# Reshaping a minibinder against a bacterial amidase

The starting design is a 68-residue minibinder with three helices and a C-terminal tail, modelled against a bacterial nicotinamidase-related amidase. Nothing here is measured in a laboratory: structures and binding effects alike are computational predictions.

Target: MSTSGTALLVMDFQHGIVERLDTPEAVSTAGRAVAAARNAGIPVFFVRVAFRPGYPEVADTNLSFGRAKQHAGDTMNEANAATQIDAALSPLPGEPIVTKRRISAFTGSDLDVLLRGANADHIVLAGISTSGVVLSTLRQAADLDFSITVLEDACADADPEVHRVLTEKIFPRQAAVTTADEWIKSLN

Starting binder: SYELLKAVVKFIVVILSDEAKEELKKKMAENGLDINKIDDLTLEQLEIARDLAREVRKNSKTPDPIQV

Modelled complex:
């Protein structure tokens, strides 16, 4: 597989989310994908969700994030330890941390600018949850004409059935769905 | 670390549905822990609270209300 024009997105592996979902296998698998991307010269973008104090980015009409604004206090703020990238993934200097403000990695972030700067037309997705950031980002990326690969074992969901349905029945319509090890092999 | 686990437990608790929060409150009380006093918990008590929150979420039939 050519690595030119490829970027790896590693999404929402934040302390609070990792511990909430209890997804150590997805974290470990994402770590192997990150190491392989670095060795192949593929840029890695680490995505997280966080908000400014007081949640000025959140519209009260949003069912999900409006509830976060009402109830989360400072737990989803940018400086909170729970919103930081899990240490197991350890972003390097020069690897951007992309802060999104909704479910999709594109929403409220500079991801589109970063992808254009990298001349990326192919994106590889790893992230938690499968039905959250991965699904929304995949849908938007497809609508933006990106070629997409999903590393299914570097994704996880609170409900294994939801993960299976998405990776087996939904994602293949708009992406190549593969394992991290198959993808890593393809880089050589 | 203690401060990281405290932040994580607070994060997990605030994301739960109202039904799941009430169940967590009940289970924490059965362990002598107060859901409203997370700042006062020891490291061992924070681990218990985290594990209870995960259990309550897994057993809930209501999807998590905040999706990311």
């Amino acid at each position: 597989m050519s690595t030119s024009g490829t970027a790896l997105l590693v999404m929402d592996f934040q302390h609070g989310i990792v511990e909430r979902l209890d997804t150590p296998e997805a974290v470990s698998t994402a770590g192997r994908a990150v190491a392989a991307a670095r060795n192949a010269g593929i840029p890695v973008f680490f995505v997280r969700v966080a908000f400014r104090p007081g949640y000025p980015e959140v519209a009260d009409t949003n069912l999900s994030f409006g509830r976060a604004k009402q109830h989360a206090g400072d737990t989803m703020n940018e400086a909170n330890a729970a919103t930081q990238i899990d240490a197991a993934l350890s972003p390097l200097p020069g690897e951007p941390i992309v802060t999104k403000r909704r479910i999709s990695a594109f929403t409220g972030s500079d991801l589109d600018v970063l992808l254009r700067g990298a001349n990326a037309d192919h994106i590889v997705l790893a992230g938690i949850s499968t039905s959250g950031v991965v699904l929304s980002t995949l849908r938007q990326a497809a609508d933006l004409d990106f070629s997409i690969t999903v590393l299914e074992d570097a994704c996880a969901d609170a409900d294994p059935e939801v993960h299976r349905v998405l990776t087996e029945k939904i994602f293949p319509r708009q992406a190549a769905v593969t394992t991290a090890d198959e993808w890593i092999k393809s880089l050589n | 670390s203690y401060e990281l686990l405290k932040a994580v437990v607070k994060f997990i608790v605030v994301i739960l549905s109202d039904e799941a929060k009430e169940e967590l409150k009940k289970k924490m009380a059965e362990n002598g822990l107060d859901i409203n006093k997370i700042d006062d918990l020891t490291l061992e008590q924070l681990e218990i609270a985290r594990d209870l929150a995960r259990e309550v979420r897994k057993n809930s039939k209501t999807p998590d209300p905040i999706q990311v």

The binder's first helix lays a hydrophobic face on the target, with Phe11 nestled among target Gly16, Ile17, Thr75, Met76 and Ala82. From the third helix, Arg50 and Arg54 meet an acidic patch formed by target Glu19 and Asp22. The tail runs past target Arg67 and ends with binder Val68 beside target Ile17, Val49 and Phe65.

Each candidate makes three swaps in the incumbent, the best binder so far, and is compared with it.

## 1. Phe11→Leu, Leu16→Met, Val68→Ile

Binder Phe11 and Val68 occupy the sites just described, while Leu16's backbone hydrogen-bonds to target Arg67. The candidate is predicted to bind far worse and is dropped.

Met16 keeps the backbone bond, but Leu11 no longer reaches target Ile17 or Ala82. Ile68 gains target Met76 while losing a backbone hydrogen bond to target Val133. Shape seems to matter as well as hydrophobicity.

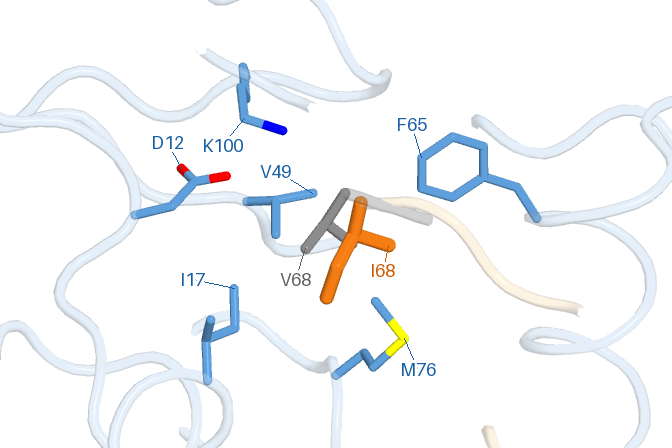
Val68→Ile, with the old side chain gray, the new one orange, and target residues including Ile17, Val49 and Phe65 blue. Dashes in these pictures mark polar contacts in a single prediction; the text goes by what most predictions agree on, which may be fewer bonds.

## 2. Val14→Phe, Asp64→Gly, Ile66→Arg

Val14 touches target Ala72 and Thr75, Asp64 forms a salt bridge with target Arg20, and Ile66 lies against target Arg67 and Ala68. The modelled interface deteriorates sharply, so the starting design stays.

The candidate cannot be placed reliably. Removing an acid and adding a base near target arginines may contribute.

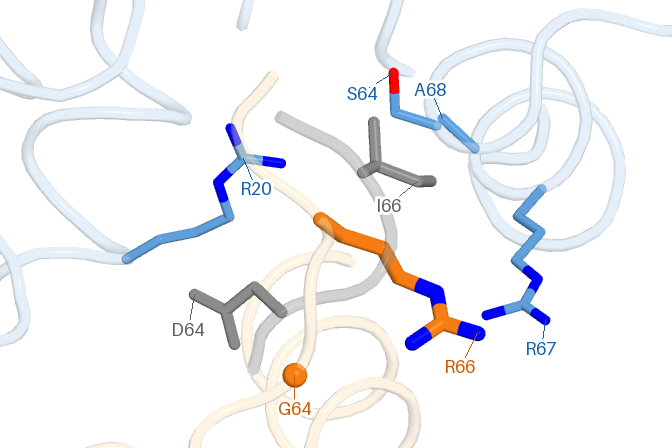
Ile66→Arg and Asp64→Gly near target Arg20, Arg67 and Ala68.

## 3. Lys25→Ala, Leu43→Val, Glu47→Lys

These positions, in the binder's second and third helices, make no lasting contact with the target. The swaps are predicted to be helpful, and all three carry forward.

The new residues also stay clear of the target, so contacts do not explain the gain.

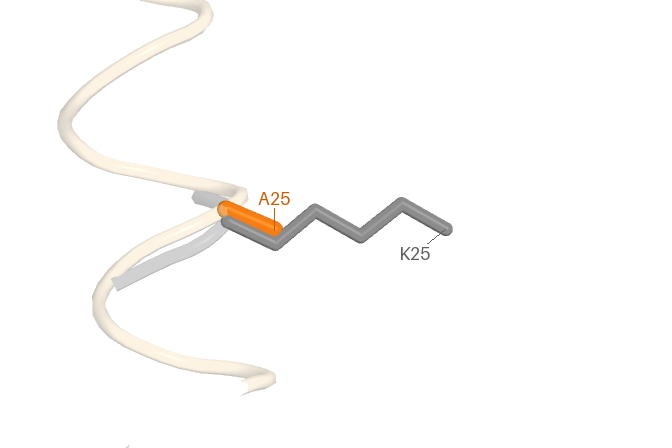
Lys25→Ala, with no target residue close enough to draw.

## 4. Phe11→Gln, Val14→Asn, Gln67→Asn

Phe11 and Val14 both touch target Thr75. In the tail, Gln67 hydrogen-bonds to target Ser64 and Ser131 and rests against Ile103 and Gly132. Predicted binding is far worse, and the incumbent stands.

No dependable binding arrangement emerges. Polar amides probably substitute poorly on the helix's hydrophobic face, and asparagine may lack glutamine's reach.

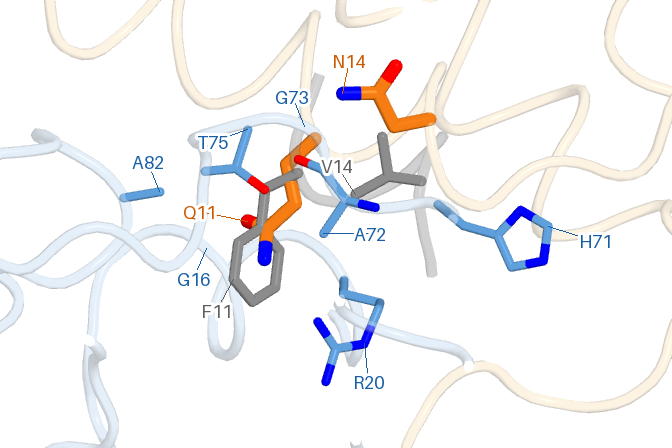
Phe11→Gln and Val14→Asn near target Gly16, Ala72, Thr75 and Ala82.

## 5. Ser17→His, Asp18→Arg, Pro65→Ile

All three positions border target Arg67: Ser17 grazes it, Asp18 pairs with its charge, and Pro65 leans on it. The combination is predicted to be very harmful and is discarded.

Ile65 touches target Arg67 and His71, but His17 and Arg18 make no sustained contact, and binder Leu16 loses its backbone bond. Replacing Arg67's acidic partner with another positive charge plausibly loosens this region.

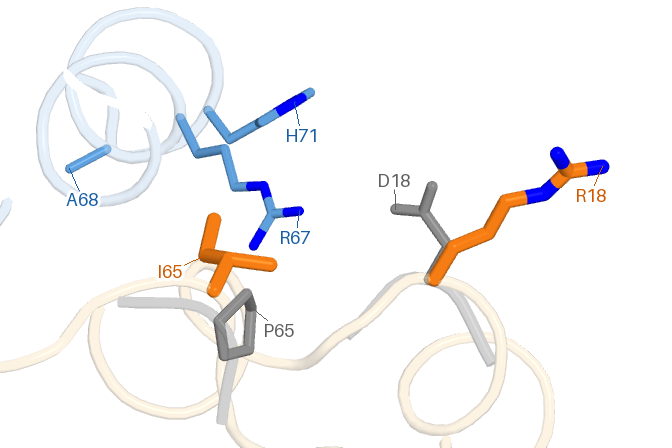
Pro65→Ile and Asp18→Arg beside target Arg67, Ala68 and His71.

## 6. Phe11→Lys, Arg50→Met, Gln67→Tyr

Phe11 sits against target Ile17 and Met76, Arg50 pairs with target Glu19, and Gln67 bonds to target Ser131. This candidate is predicted to bind much worse, leaving the incumbent in place.

Its position on the target is uncertain. Charge in a nonpolar site, the removal of a salt bridge and added bulk in the tail could each be responsible.

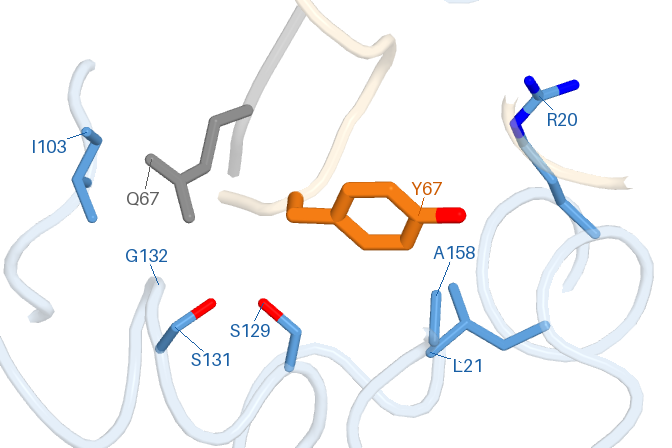
Gln67→Tyr among target Ile103, Ser129, Ser131 and Gly132.

## 7. Leu4→Asn, Asp64→Gly, Val68→Ile

Leu4 covers target His15 and Ala81, Asp64 pairs with target Arg20, and Val68 tucks against target Val49 and Phe65. The modelled interface deteriorates severely, and nothing is kept.

Without a trustworthy placement, the cause is tentative. Glycine may leave the tail too flexible, while asparagine offers less hydrophobic surface than leucine.

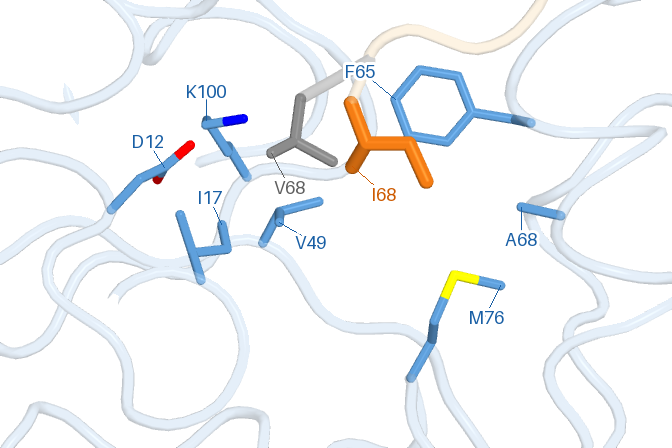
Val68→Ile near target Ile17, Val49, Phe65 and Met76.

## 8. Ala7→Leu, Val8→Met, Gln67→Ser

Ala7 skims target Asn80, Ala81 and Ala82, Val8 meets target His15, Gly16 and Glu19, and Gln67 bonds to target Ser131. Together the swaps are predicted to be highly harmful, so the incumbent remains.

The binder finds no convincing seat. Larger side chains might crowd the helix away, and serine may be too short to replace glutamine.

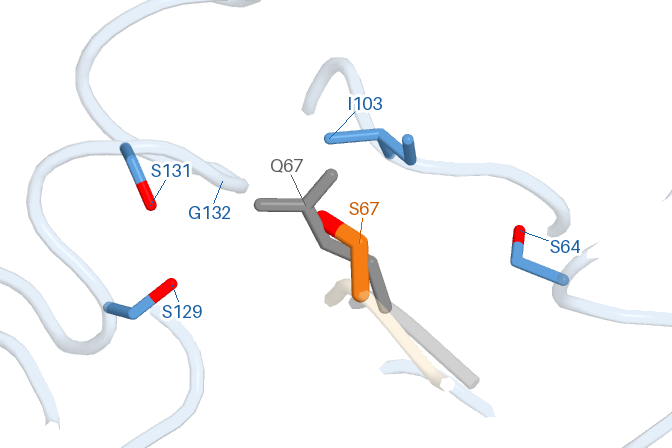
Gln67→Ser near target Ser64, Ile103, Ser131 and Gly132.

## 9. Tyr2→Arg, Val8→Ile, Ile15→Phe

Tyr2 has no regular target partner, Val8 lies against target His15, Gly16 and Glu19, and Ile15 touches target Arg20. The modelled interface improves greatly, making this the new incumbent.

Phe15 keeps target Arg20 and also reaches Met76, Ile8 retains target His15 and Glu19, and Arg2 remains unengaged. Elsewhere, binder Lys21 gains a hydrogen bond to target His71, and binder Lys58 a salt bridge to target Asp22. The ring may fill spare room at the interface, though no single swap can take the credit.

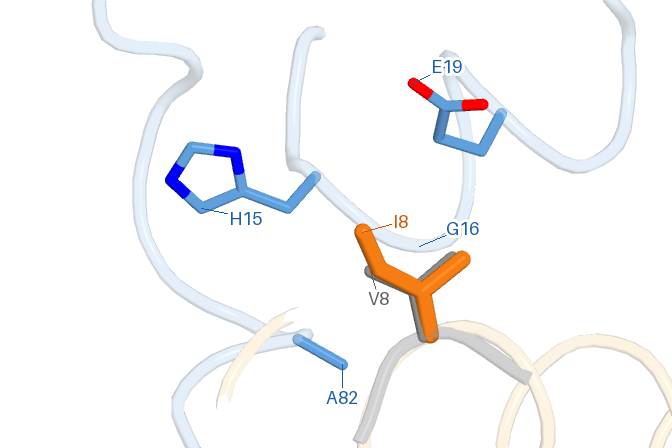
Val8→Ile beside target His15, Gly16, Glu19 and Ala82.

## 10. Phe11→Tyr, Ile12→Phe, Arg54→Glu

Phe11 occupies its site by target Met76, Ile12 touches target Glu19 and Arg20, and Arg54 forms salt bridges with target Glu19 and Asp22. The result is predicted to bind far worse and is set aside.

Tyr11 keeps the old ring's neighbours, while Phe12 loses target Glu19. Glu54 gives up the salt bridges and puts negative charge beside target Asp22, making the charge reversal the likeliest culprit.

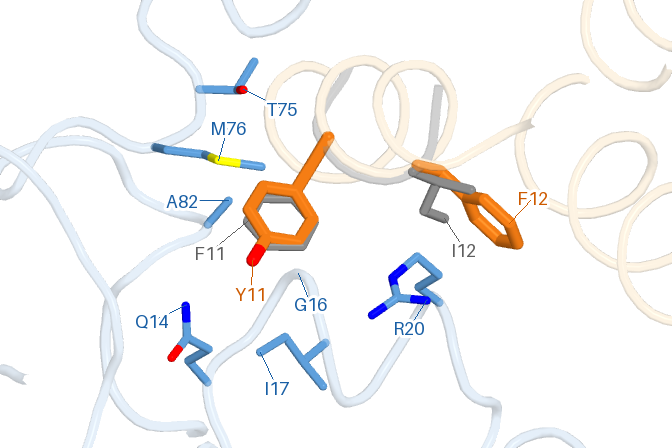
Phe11→Tyr and Ile12→Phe near target Gly16, Ile17, Arg20 and Met76.

## 11. Leu4→Lys, Lys10→Arg, Ile12→Met

Leu4 rests on target His15 and Ala81, Lys10 brushes target Thr75, and Ile12 meets target Glu19 and Arg20. The swaps are predicted to be harmless but bring no clear gain, so the incumbent stays.

Lys4 and Met12 preserve those contacts, probably through their long, flexible chains. Arg10 settles against target Thr75 and adds a salt bridge to target Asp74, showing that an extra contact need not improve the overall prediction.

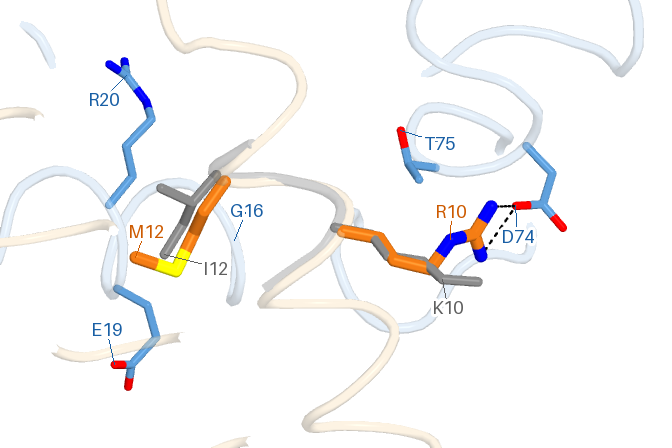
Ile12→Met and Lys10→Arg near target Glu19, Arg20, Asp74 and Thr75.

## 12. Phe15→Tyr, Leu16→Phe, Arg57→Phe

Phe15 spans target Arg20 and Met76, Leu16's backbone bonds to target Arg67, and Arg57 bonds to the backbone of target Arg20. A large deterioration in the modelled interface rules this candidate out.

Tyr15 keeps its partners, and Phe57 trades the hydrogen bond for packing against target Arg20, Leu21 and Ala158. Phe16 only grazes target Arg67, which also loses its salt bridge to binder Asp18. The new packing apparently cannot repay the polar losses.

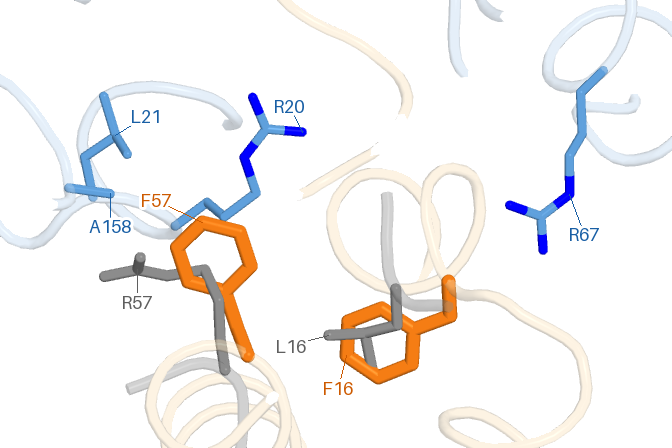
Arg57→Phe and Leu16→Phe near target Arg20, Leu21, Arg67 and Ala158.

## 13. Lys10→Glu, Phe11→Ile, Arg54→His

Lys10 lightly contacts target Thr75, Phe11 reaches target Ile17 and Met76, and Arg54 pairs with target Glu19 and Asp22. This set is predicted to be very harmful and is not retained.

Glu10 remains peripheral, but Ile11 falls short of target Ile17 and Met76. His54 keeps a bond to target Glu19's backbone without the salt bridges. Poorer packing and weaker charge pairing probably both count.

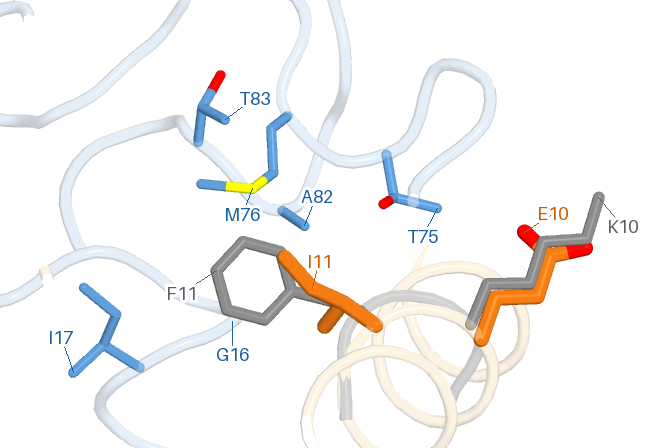
Phe11→Ile and Lys10→Glu near target Ile17, Thr75, Met76 and Ala82.

## 14. Asp18→Trp, Pro65→Glu, Val68→Phe

Asp18 and Pro65 engage target Arg67, while Val68 touches target Val49 and Phe65. The incumbent holds, as the candidate is predicted to bind much worse.

Phe68 picks up target Ile17, Arg20 and Met76 but loses Phe65, and binder Phe11 loses target Met76, suggesting that the rings compete for space. Glu65's backbone bonds to target Arg67, but the salt bridge from binder position 18 and the bond from Leu16 disappear.

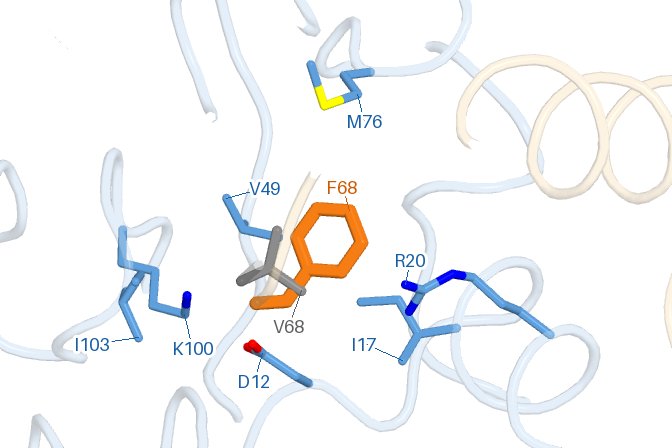
Val68→Phe among target Ile17, Arg20, Val49 and Met76.

## 15. Ile8→Val, Val14→Ile, Phe15→Gln

Ile8 touches target His15 and Glu19, Val14 meets target His71, Ala72 and Thr75, and Phe15 spans target Arg20 and Met76. The modelled interface deteriorates, and the swaps are dropped.

Val8 keeps the same partners, and Ile14 exchanges target His71 for Met76. Gln15 retains only target Arg20, and binder Lys21 loses its bond to His71. This fits a useful role for the ring at position 15 without isolating it.

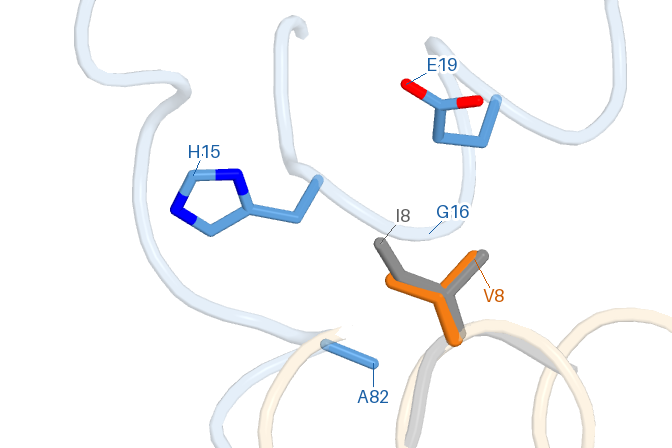
Ile8→Val beside target His15, Gly16, Glu19 and Ala82.

## 16. Phe11→Glu, Asp18→Asn, Arg50→Met

Phe11 lies against target Ile17 and Met76, while Asp18 and Arg50 pair with target Arg67 and Glu19, respectively. Far worse predicted binding leaves the incumbent unchanged.

The modelled complex is too uncertain to read contacts from. Burying glutamate is likely costly, and the other swaps remove charges that complement the target.

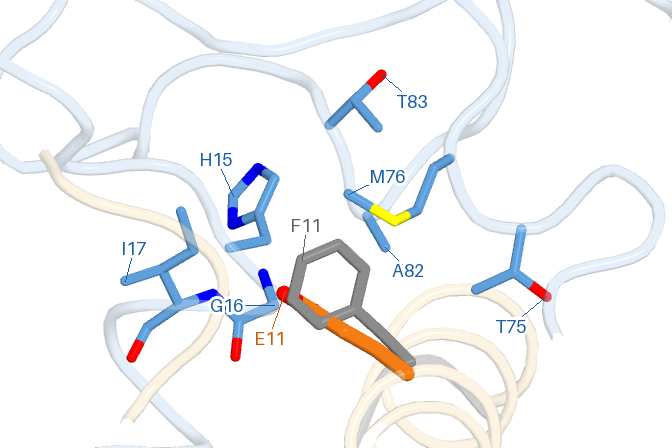
Phe11→Glu, overlaid on the incumbent's pose, near target Gly16, Ile17, Met76 and Ala82.

## 17. Phe11→Arg, Ile66→His, Gln67→Arg

Phe11 fills its largely nonpolar site, Ile66 touches target Arg67 and Ala68, and Gln67 bonds to target Ser64 and Ser131. These swaps are predicted to be severely harmful, and none carries forward.

No reliable placement results. Arginine plausibly suits the ring's site poorly, though the tail swaps may also contribute.

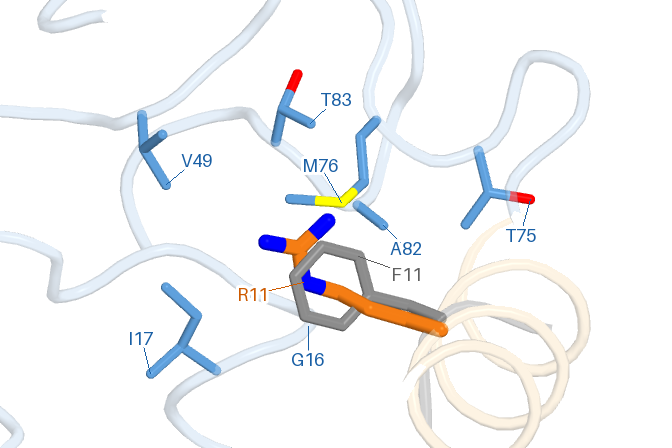
Phe11→Arg, overlaid on the incumbent's pose, near target Ile17, Val49, Thr75 and Met76.

## 18. Leu4→Val, Asp18→Gln, Gln67→Arg

Leu4 covers target His15 and Ala81, Asp18 pairs with target Arg67, and Gln67 bonds to both the side chain and backbone of target Ser131. The modelled interface deteriorates greatly, so the incumbent is kept.

Val4 loses target His15, and Gln18 disengages, with binder Leu16's backbone bond also gone. The binder's new Arg67 keeps most of glutamine's contacts but not the bond to target Ser131's backbone. These scattered losses probably add up.

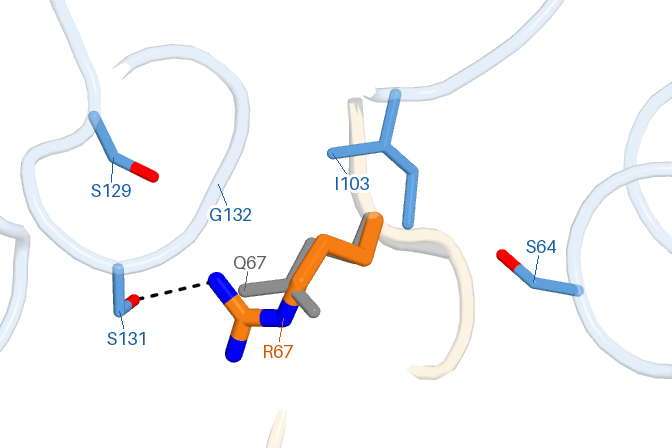
Gln67→Arg near target Ser64, Ile103, Ser131 and Gly132.

## The final design

Candidate 9 is the overall best, carrying Tyr2→Arg, Val8→Ile and Ile15→Phe on top of Lys25→Ala, Leu43→Val and Glu47→Lys. Its interface is confidently modelled, and it is predicted to bind far better than the starting design.

Final binder: SRELLKAIVKFIVVFLSDEAKEELAKKMAENGLDINKIDDLTVEQLKIARDLAREVRKNSKTPDPIQV

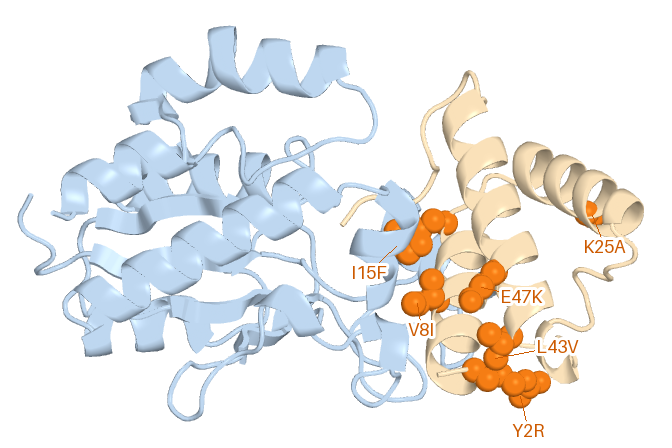
The final complex, with the target pale blue, the binder pale orange, and side chains that differ from the start as orange spheres.

## What this target wants

Because swaps always come in groups, preferences at single positions are inferences. The predictions favor a hydrophobic first helix, with Phe11 reaching target Ile17 and Met76 and Phe15 spanning target Arg20 and Met76. Binder Leu4, Ile8, Ile12 and Val14 complete that face, and positions 4 and 12 appear to tolerate long, flexible replacements.

Around this core, they favor complementary charges: binder Arg50, Arg54 and Lys58 facing target Glu19 and Asp22, binder Asp18 facing target Arg67, and binder Asp64 facing target Arg20. The tail fares best with Gln67 hydrogen-bonding to target Ser131 and a compact Val68 whose backbone pairs with target Val133.

The predictions argue against smaller or charged residues at binder position 11, extra bulk at 68, and neutralizing or reversing the charges at 18 and 54. Every candidate that loses Leu16's backbone bond to target Arg67 is also predicted to bind far worse, even when it gains contacts elsewhere.